The target was an antibiotic biosynthesis monooxygenase family protein from Gammaproteobacteria.

Target sequence: MYTVLYRWKIHHGKQDAFISGWEVITDHYLANHGALGARLHKISDNNFAAYAQWASKEARDIAFSLNDAPQQAVEKMQESIISSLYPIEMYVISDKLNYNKAKQSNA

Starting antibody Fv, with heavy (HC) and light (LC) chains each numbered sequentially: VH: EVQLVQSGAEVKKPGSSVKVSCKASGYNFTDLAVHWVRQAPGQGLEWIGEIRVKKGKTNYNQKFKDRATLTVDKSTSTAYMELSSLRSEDTAVYYCARFVGPRSSSSLQDIWGQGTLVTVSS VL: DIQMTQSPSSVSASVGDRVTITCKASQGIFFFLAWYQQKPGKSPKLLIYAFFNRQSGVPSRFSDSGSGTDFTLTISSLQPEDFATYFCQQRLRRERTFGGGTKVEIK

Co-folded model of the target and the binder:
């Protein structure tokens, strides 16, 4: 299972806009492009991380190449962000999460 | 081998239409979009539009929206771009392309067709 | 639409010179910028996709930097095969827009 860690610094006072935009975009990829789920984490008031799961790197690359997420949500999220660190790409080699029962890759 | 192979050069009169074909091979045609980009002689690249093959959904550059029509034939893995009401300034090389993204694997690279020269003259 | 302003329009340089090309987006695009190389009579070729000064699959003399609105492509030691026109492209929005191009001429 292919996973990606995203990290953002956001503008002061834009937390709700950022979270709302992220949720709409994430729901879009879950519903339409075979994303396997994601969690958004608060590091601090203005710093967030998301952990996202995909069946493969190819599956994610295909999904993002279509660039078809709802435009209003994309703009809302983007306007909230000061900066974004380079995503960390990872592969699951051992899984001990007891609460992650939502989906397993069935690709 | 992943390829986009386009139809041959065309010479057209002002006011007519042209339809350029783009045959895909070596990948799952329905998974991705086909983009169309043109380049007038000595000029930069101009995006015409895209068609998402699976659902046939199109997005056009507003400049071309009234004159360009993008279609696909899934059974032959072929995309088409039709441009109507041709003018002399439509003289360009027309490219089809598959844009997968900057982190493509060896099977998901950006691929461009060889280009189709369309010349519009009286 | 996001407009891409590219400079310079042309540059003459000798083999071994350092060449820098800039691209400015009319609004923030984070790291969703691609650089293309086009040789005379050929279709464009993807050269680099910018991820905050990262390169993928290109000769080490090519590097990129920037984020948000301001981006650069650098050729640290120009080679004869680098004679070409270079374009930037934003990939954030569905409407793909290109910079006007920079022609690199070898003296």

All structures and changes in binding were computed predictions, and none was checked by experiment.

The first design, HC L32Y and S104R with LC R94G, was predicted to be strongly deleterious relative to the starting Fv, which remained the template (the best design so far). HC L32 had rested on target I62, and LC R94 had hydrogen-bonded to the backbone of the target's N67–A69 loop. Glycine may have loosened that hold, but the variant could not be placed reliably on the target.

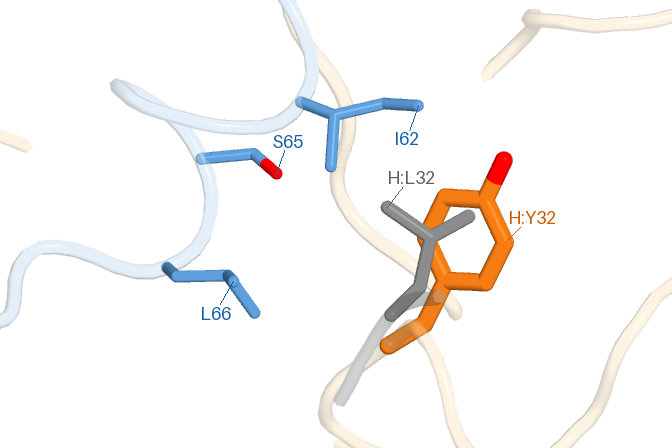
HC L32Y beside target I62, S65 and L66, with the old side chain gray, the new one orange and target residues blue. These views use one predicted model apiece and draw its polar contacts as dashes; the text counts only contacts that most of the models share.

HC D31G, F99H and S105P together also came out far behind in the prediction. The original residues had lain against target I62 and grazed S65 and D61, respectively. Glycine and proline could have altered the loop conformations, although no dependable binding mode emerged to test this.

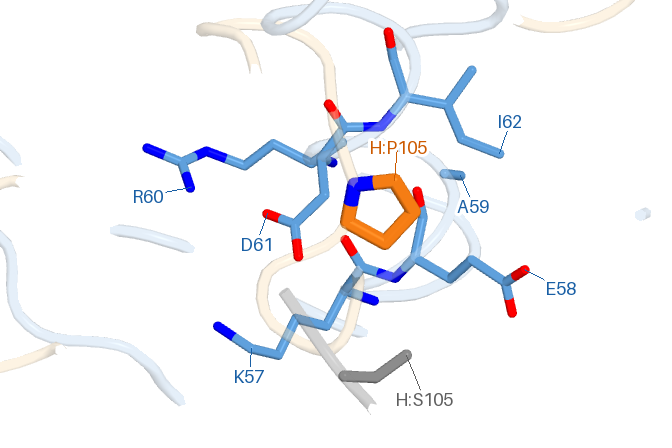
HC S105P laid onto the template's pose, beside target K57 through I62.

Combining HC S104Y and S107R with LC R54M was predicted to diminish binding. The serines had only brushed target D61 and E58, and LC R54 had no stable partner. Bulkier residues may have crowded CDR-H3, but their placement was uncertain.

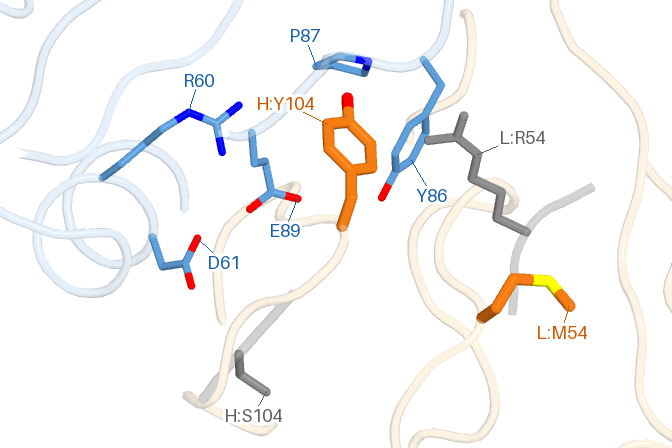
HC S104Y and LC R54M on the template's pose, with target R60, D61, Y86, P87 and E89.

With HC F99V and LC R91Y and R94L, the modelled interface deteriorated sharply. Both arginines had hydrogen-bonded with target N67, whereas HC F99 had scarcely reached target S65. Less polar side chains plausibly suited this polar loop poorly, though the model settled on no convincing complex.

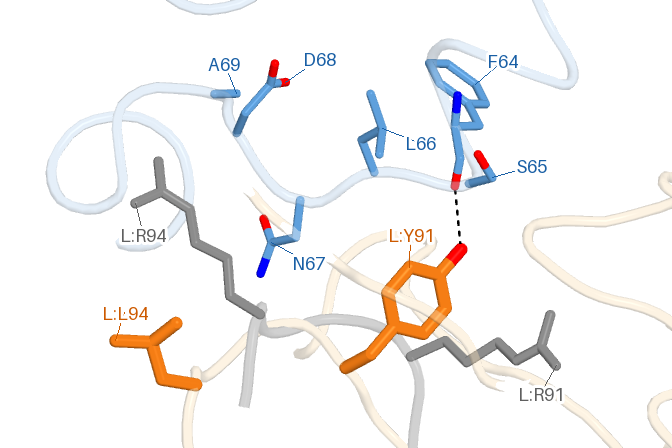
LC R91Y and R94L alongside target F64 through A69.

HC S105Q with LC F30R and R93K was predicted to destabilize the complex. LC F30 had covered target Q78 and I81, and LC R93 had formed a salt bridge with target E75. Lysine kept the charge while the aromatic ring was lost, but the new geometry was too uncertain to assign a cause.

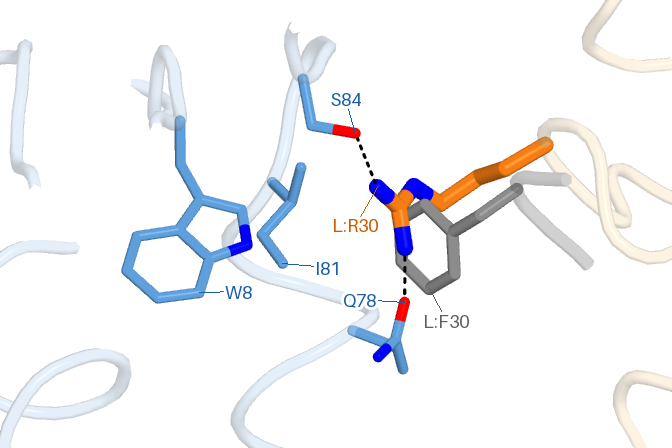
LC F30R near target W8, Q78, I81 and S84.

HC R103Y with LC R91Q and E95P was predicted to boost binding greatly, and this design became the template. HC R103 had paired with target E89, but at the price of lying near the like charge of target R60. The tyrosine instead made a backbone hydrogen bond with R60 and lay against target F64, while HC S105 gained packing on target K57 and hydrogen bonds to D61. LC Q91 kept the backbone bond to target N67, and LC position 95 stayed out of contact. Relief of repulsion and a better seated CDR-H3 were plausible explanations, although no edit was tested alone.

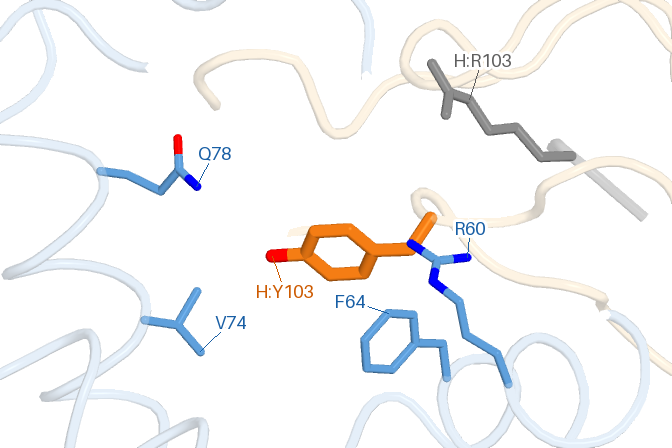
HC R103Y with target R60, F64, V74 and Q78, the old binder laid onto the new pose.

Against this template, HC F99R, V100L and P102R were predicted to be highly deleterious. The replaced residues had made only glancing contact with target D61, F64, S65 and N67. They may have mattered more for the shape of CDR-H3, since the variant had no well-defined position on the target.

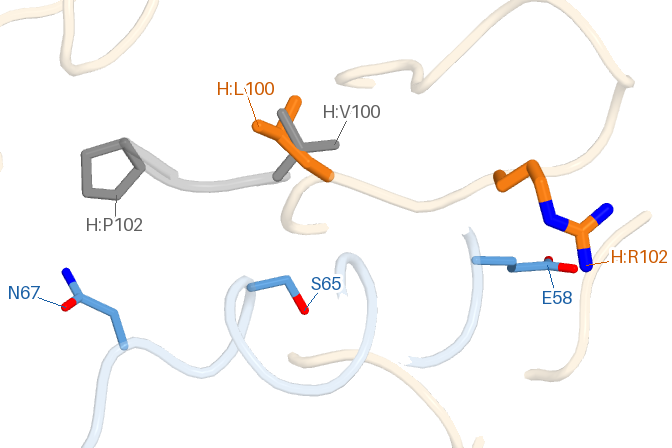
HC V100L and P102R on the template's pose, near target E58, S65 and N67.

The design carrying HC R52K and P102M with LC R96D came out behind in the prediction. HC K52 still touched target L66 but lacked the arginine's salt bridge to target D68. The other edited positions lost their faint contact with target N67, and LC R94 lost its bonds to the target backbone at L66 and N67, suggesting a looser grip on that loop.

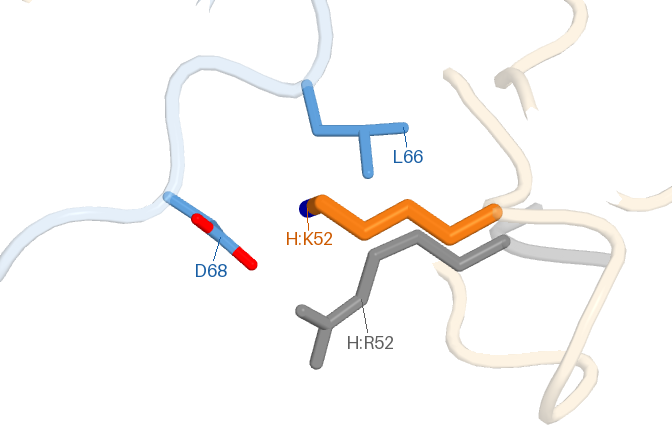
HC R52K beside target L66 and D68.

HC S104N and S107Y with LC R93M were predicted to destabilize the complex severely. HC Y107 leaned on target E58 without the serine's hydrogen bonds to target D61, and LC M93 exchanged the salt bridge with target E75 for packing on Q71. HC N104 remained marginal. The binder shifted, and its new packing apparently did not repay the lost polar contacts.

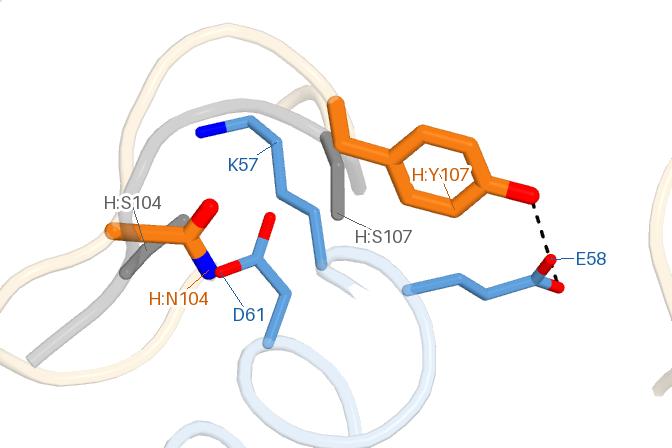
HC S107Y and S104N with target K57, E58 and D61.

The modelled interface deteriorated with HC R52N and Y103R and LC F30M. HC N52 gave up the salt bridge to target D68, and the restored HC R103 only skimmed target R60 and F64, where tyrosine had been seated. LC M30 retained target Q78 but not E79.

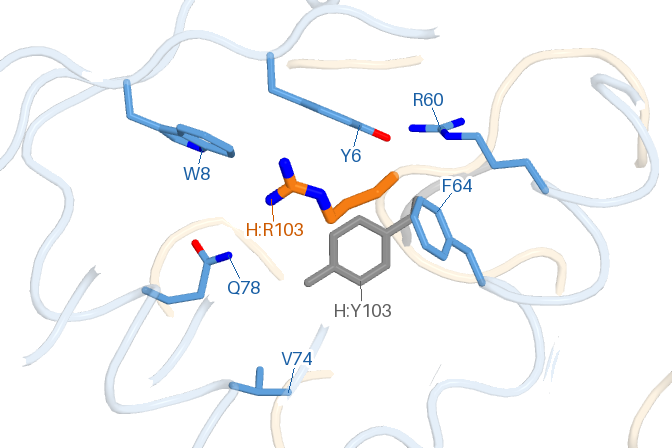
HC Y103R among target Y6, W8, R60, F64, V74 and Q78.

HC L32F, R52N and S107T came out ahead in the prediction and were carried forward in the template. HC F32 reached target S65 as well as I62. HC T107 preserved the hydrogen bonds to target D61 and added packing on E58 and D61, as might be expected from keeping a hydroxyl and adding a methyl group. Elsewhere, HC K55 bonded to target N32, and LC F52 made a backbone bond with target Y86. HC N52 again lost the salt bridge to target D68, which therefore seemed dispensable in this setting.

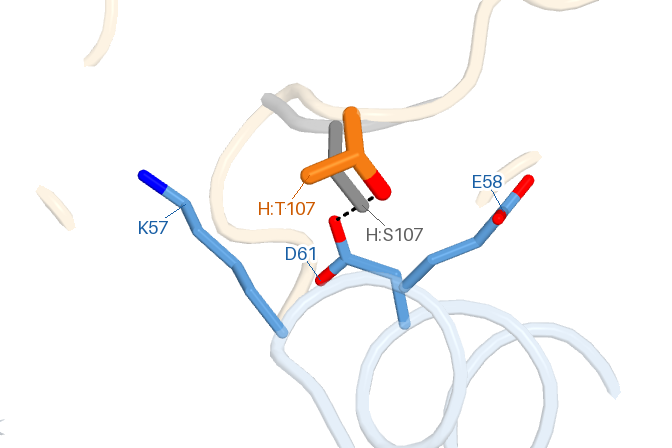
HC S107T against target K57, E58 and D61.

HC L108H with LC F51M and F52Q was predicted to diminish binding markedly. The histidine kept target I62 but traded D61 for E58. The phenylalanines had covered target Y6, R60, Y86, P87 and E89, a partly aromatic surface suited to ring packing, and neither replacement held a steady contact.

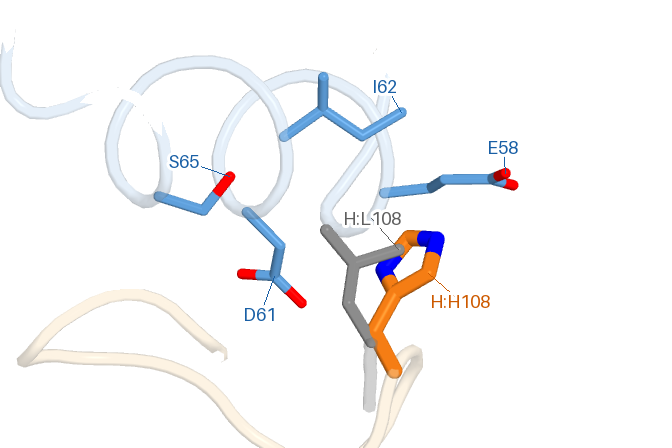
HC L108H with target E58, D61, I62 and S65.

HC S104I and L108Y with LC F32V fell far behind in the prediction. HC I104 reached target F64, but HC Y108 lost the leucine's seat on target D61 and I62, and LC V32 left target V74 and barely met Q78. The binder moved, perhaps because these side chains no longer fitted the helical surfaces.

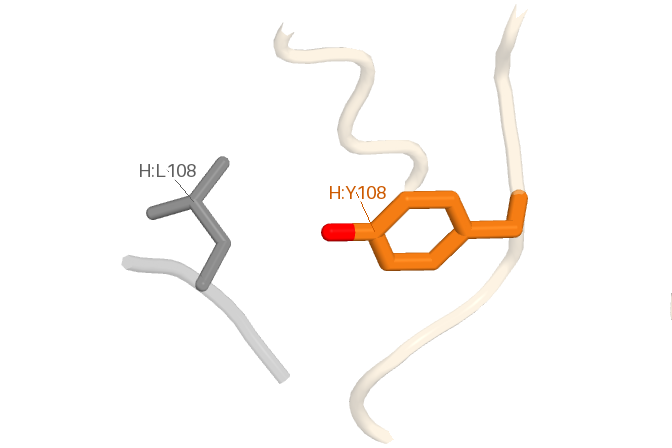
HC L108Y, the old binder laid onto the new pose, with no target residue near enough to draw.

A strongly deleterious effect was predicted for HC A33Q and Y103M with LC F30H. HC M103 and LC H30 kept their predecessors' contacts, and HC Q33 gained packing on target L66, so the edited sites did not explain the result. The losses lay elsewhere, between HC F32 and target S65 and between LC F52 and target Y86 and P87.

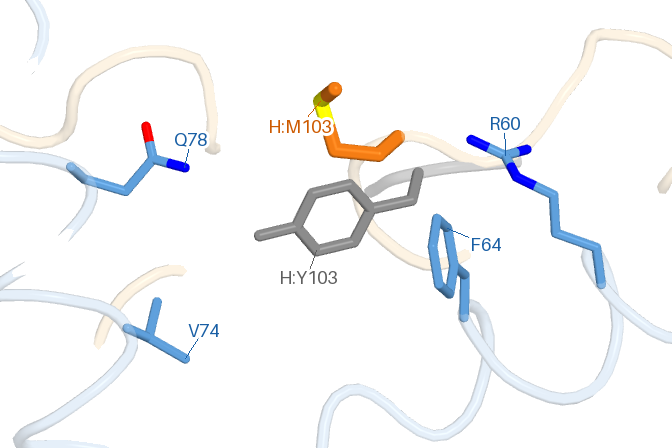
HC Y103M beside target R60, F64, V74 and Q78.

Introducing HC D31F and G101Y with LC F52D made the modelled interface deteriorate substantially. HC F31 stayed on target I62 and HC Y101 lay against target S65 and N67, but LC D52 lost all of the ring's contacts. An aspartate was probably ill suited to a patch containing target E89.

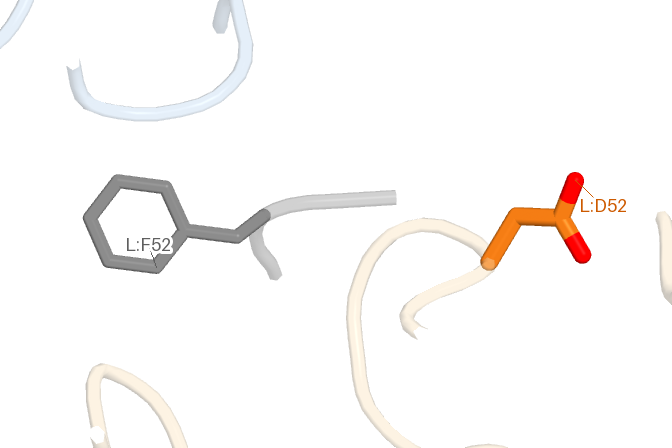
LC F52D, the old binder laid onto the new pose, with no target residue within drawing range.

HC T107S with LC F32A and F52N was predicted to be deleterious. The serine still hydrogen-bonded to target D61 but lacked the threonine's packing. LC A32 no longer reached target V74 and Q78, and LC N52 left the patch around target Y86, consistent with smaller side chains covering too little surface.

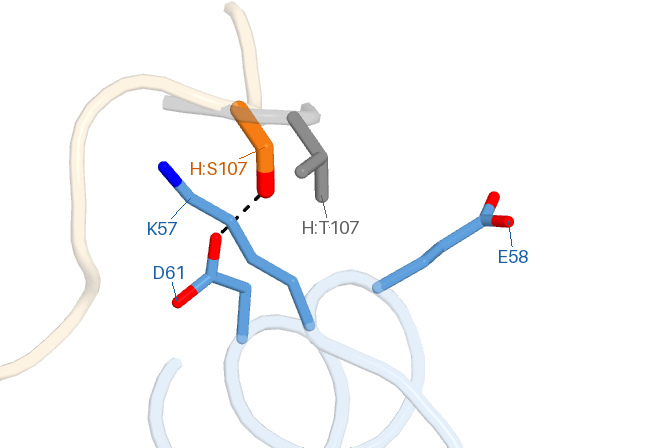
HC T107S next to target K57, E58 and D61.

HC N52K with LC F31S and F52Y was predicted to be roughly neutral, and the template was retained. LC S31 lost target Q78 and LC Y52 made no lasting contact, while HC K52 formed a salt bridge to target D68. That gain may have offset the losses, although lysine had not formed this bridge in an earlier design.

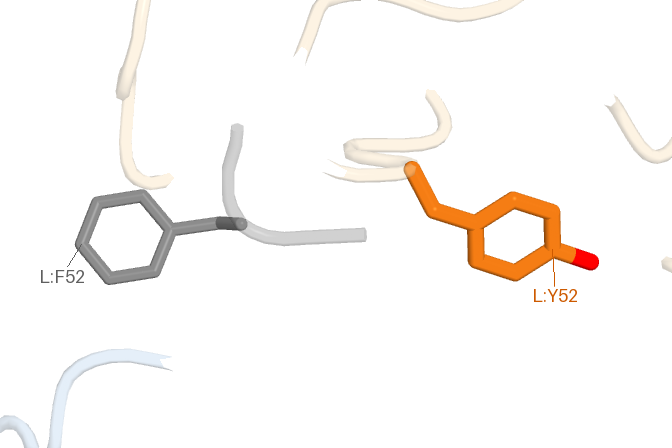
LC F52Y, the old binder laid onto the new pose, with no target residue close enough to show.

HC S105H and L108S with LC F30N were predicted to destabilize the complex greatly. HC H105 hydrogen-bonded to target Y86 and E89, and LC N30 to target Q78 and S84. However, HC S108 lost contact, the binder shifted, and HC T107 lost its backbone bond with target D61. The new bonds apparently could not replace the original seating of CDR-H3.

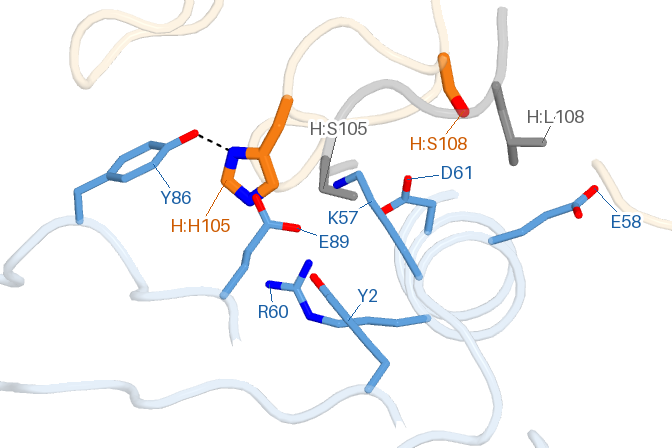
HC S105H and L108S with target Y2, K57, E58, R60, D61, Y86 and E89.

The best design overall carried HC L32F, R52N, R103Y and S107T with LC R91Q and E95P, and came out far ahead of the starting Fv in the prediction, with a confidently modelled interface.

Final sequence: VH: EVQLVQSGAEVKKPGSSVKVSCKASGYNFTDFAVHWVRQAPGQGLEWIGEINVKKGKTNYNQKFKDRATLTVDKSTSTAYMELSSLRSEDTAVYYCARFVGPYSSSTLQDIWGQGTLVTVSS VL: DIQMTQSPSSVSASVGDRVTITCKASQGIFFFLAWYQQKPGKSPKLLIYAFFNRQSGVPSRFSDSGSGTDFTLTISSLQPEDFATYFCQQQLRRPRTFGGGTKVEIK

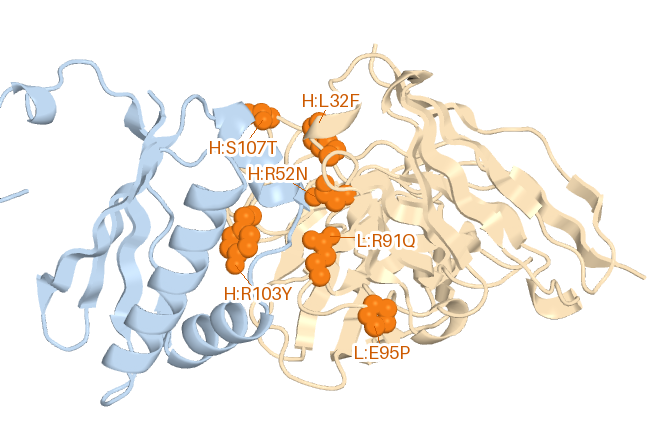
The final complex, with the target pale blue, the binder pale orange and side chains differing from the start as orange spheres.

The predictions favored a binder whose CDR-H3 sat on the target helix spanning K57 to S65. This meant small hydroxyl residues at HC 105 and 107 to bond with target D61, tyrosine at HC 103 against target F64, and leucine at HC 108 with phenylalanine at HC 32 over target I62. They also favored phenylalanines at LC 30–32 around target Q78 and at LC 51–52 around target P87, with arginines at LC 93 for target E75 and LC 94 for the backbone of target N67. A salt bridge to target D68 appeared optional. Because the edits came in groups, these preferences remained inferences, but the predictions argued against adding arginine to CDR-H3 near target R60, replacing HC L108, or exchanging the contacting LC rings for small or charged residues without a compensating contact.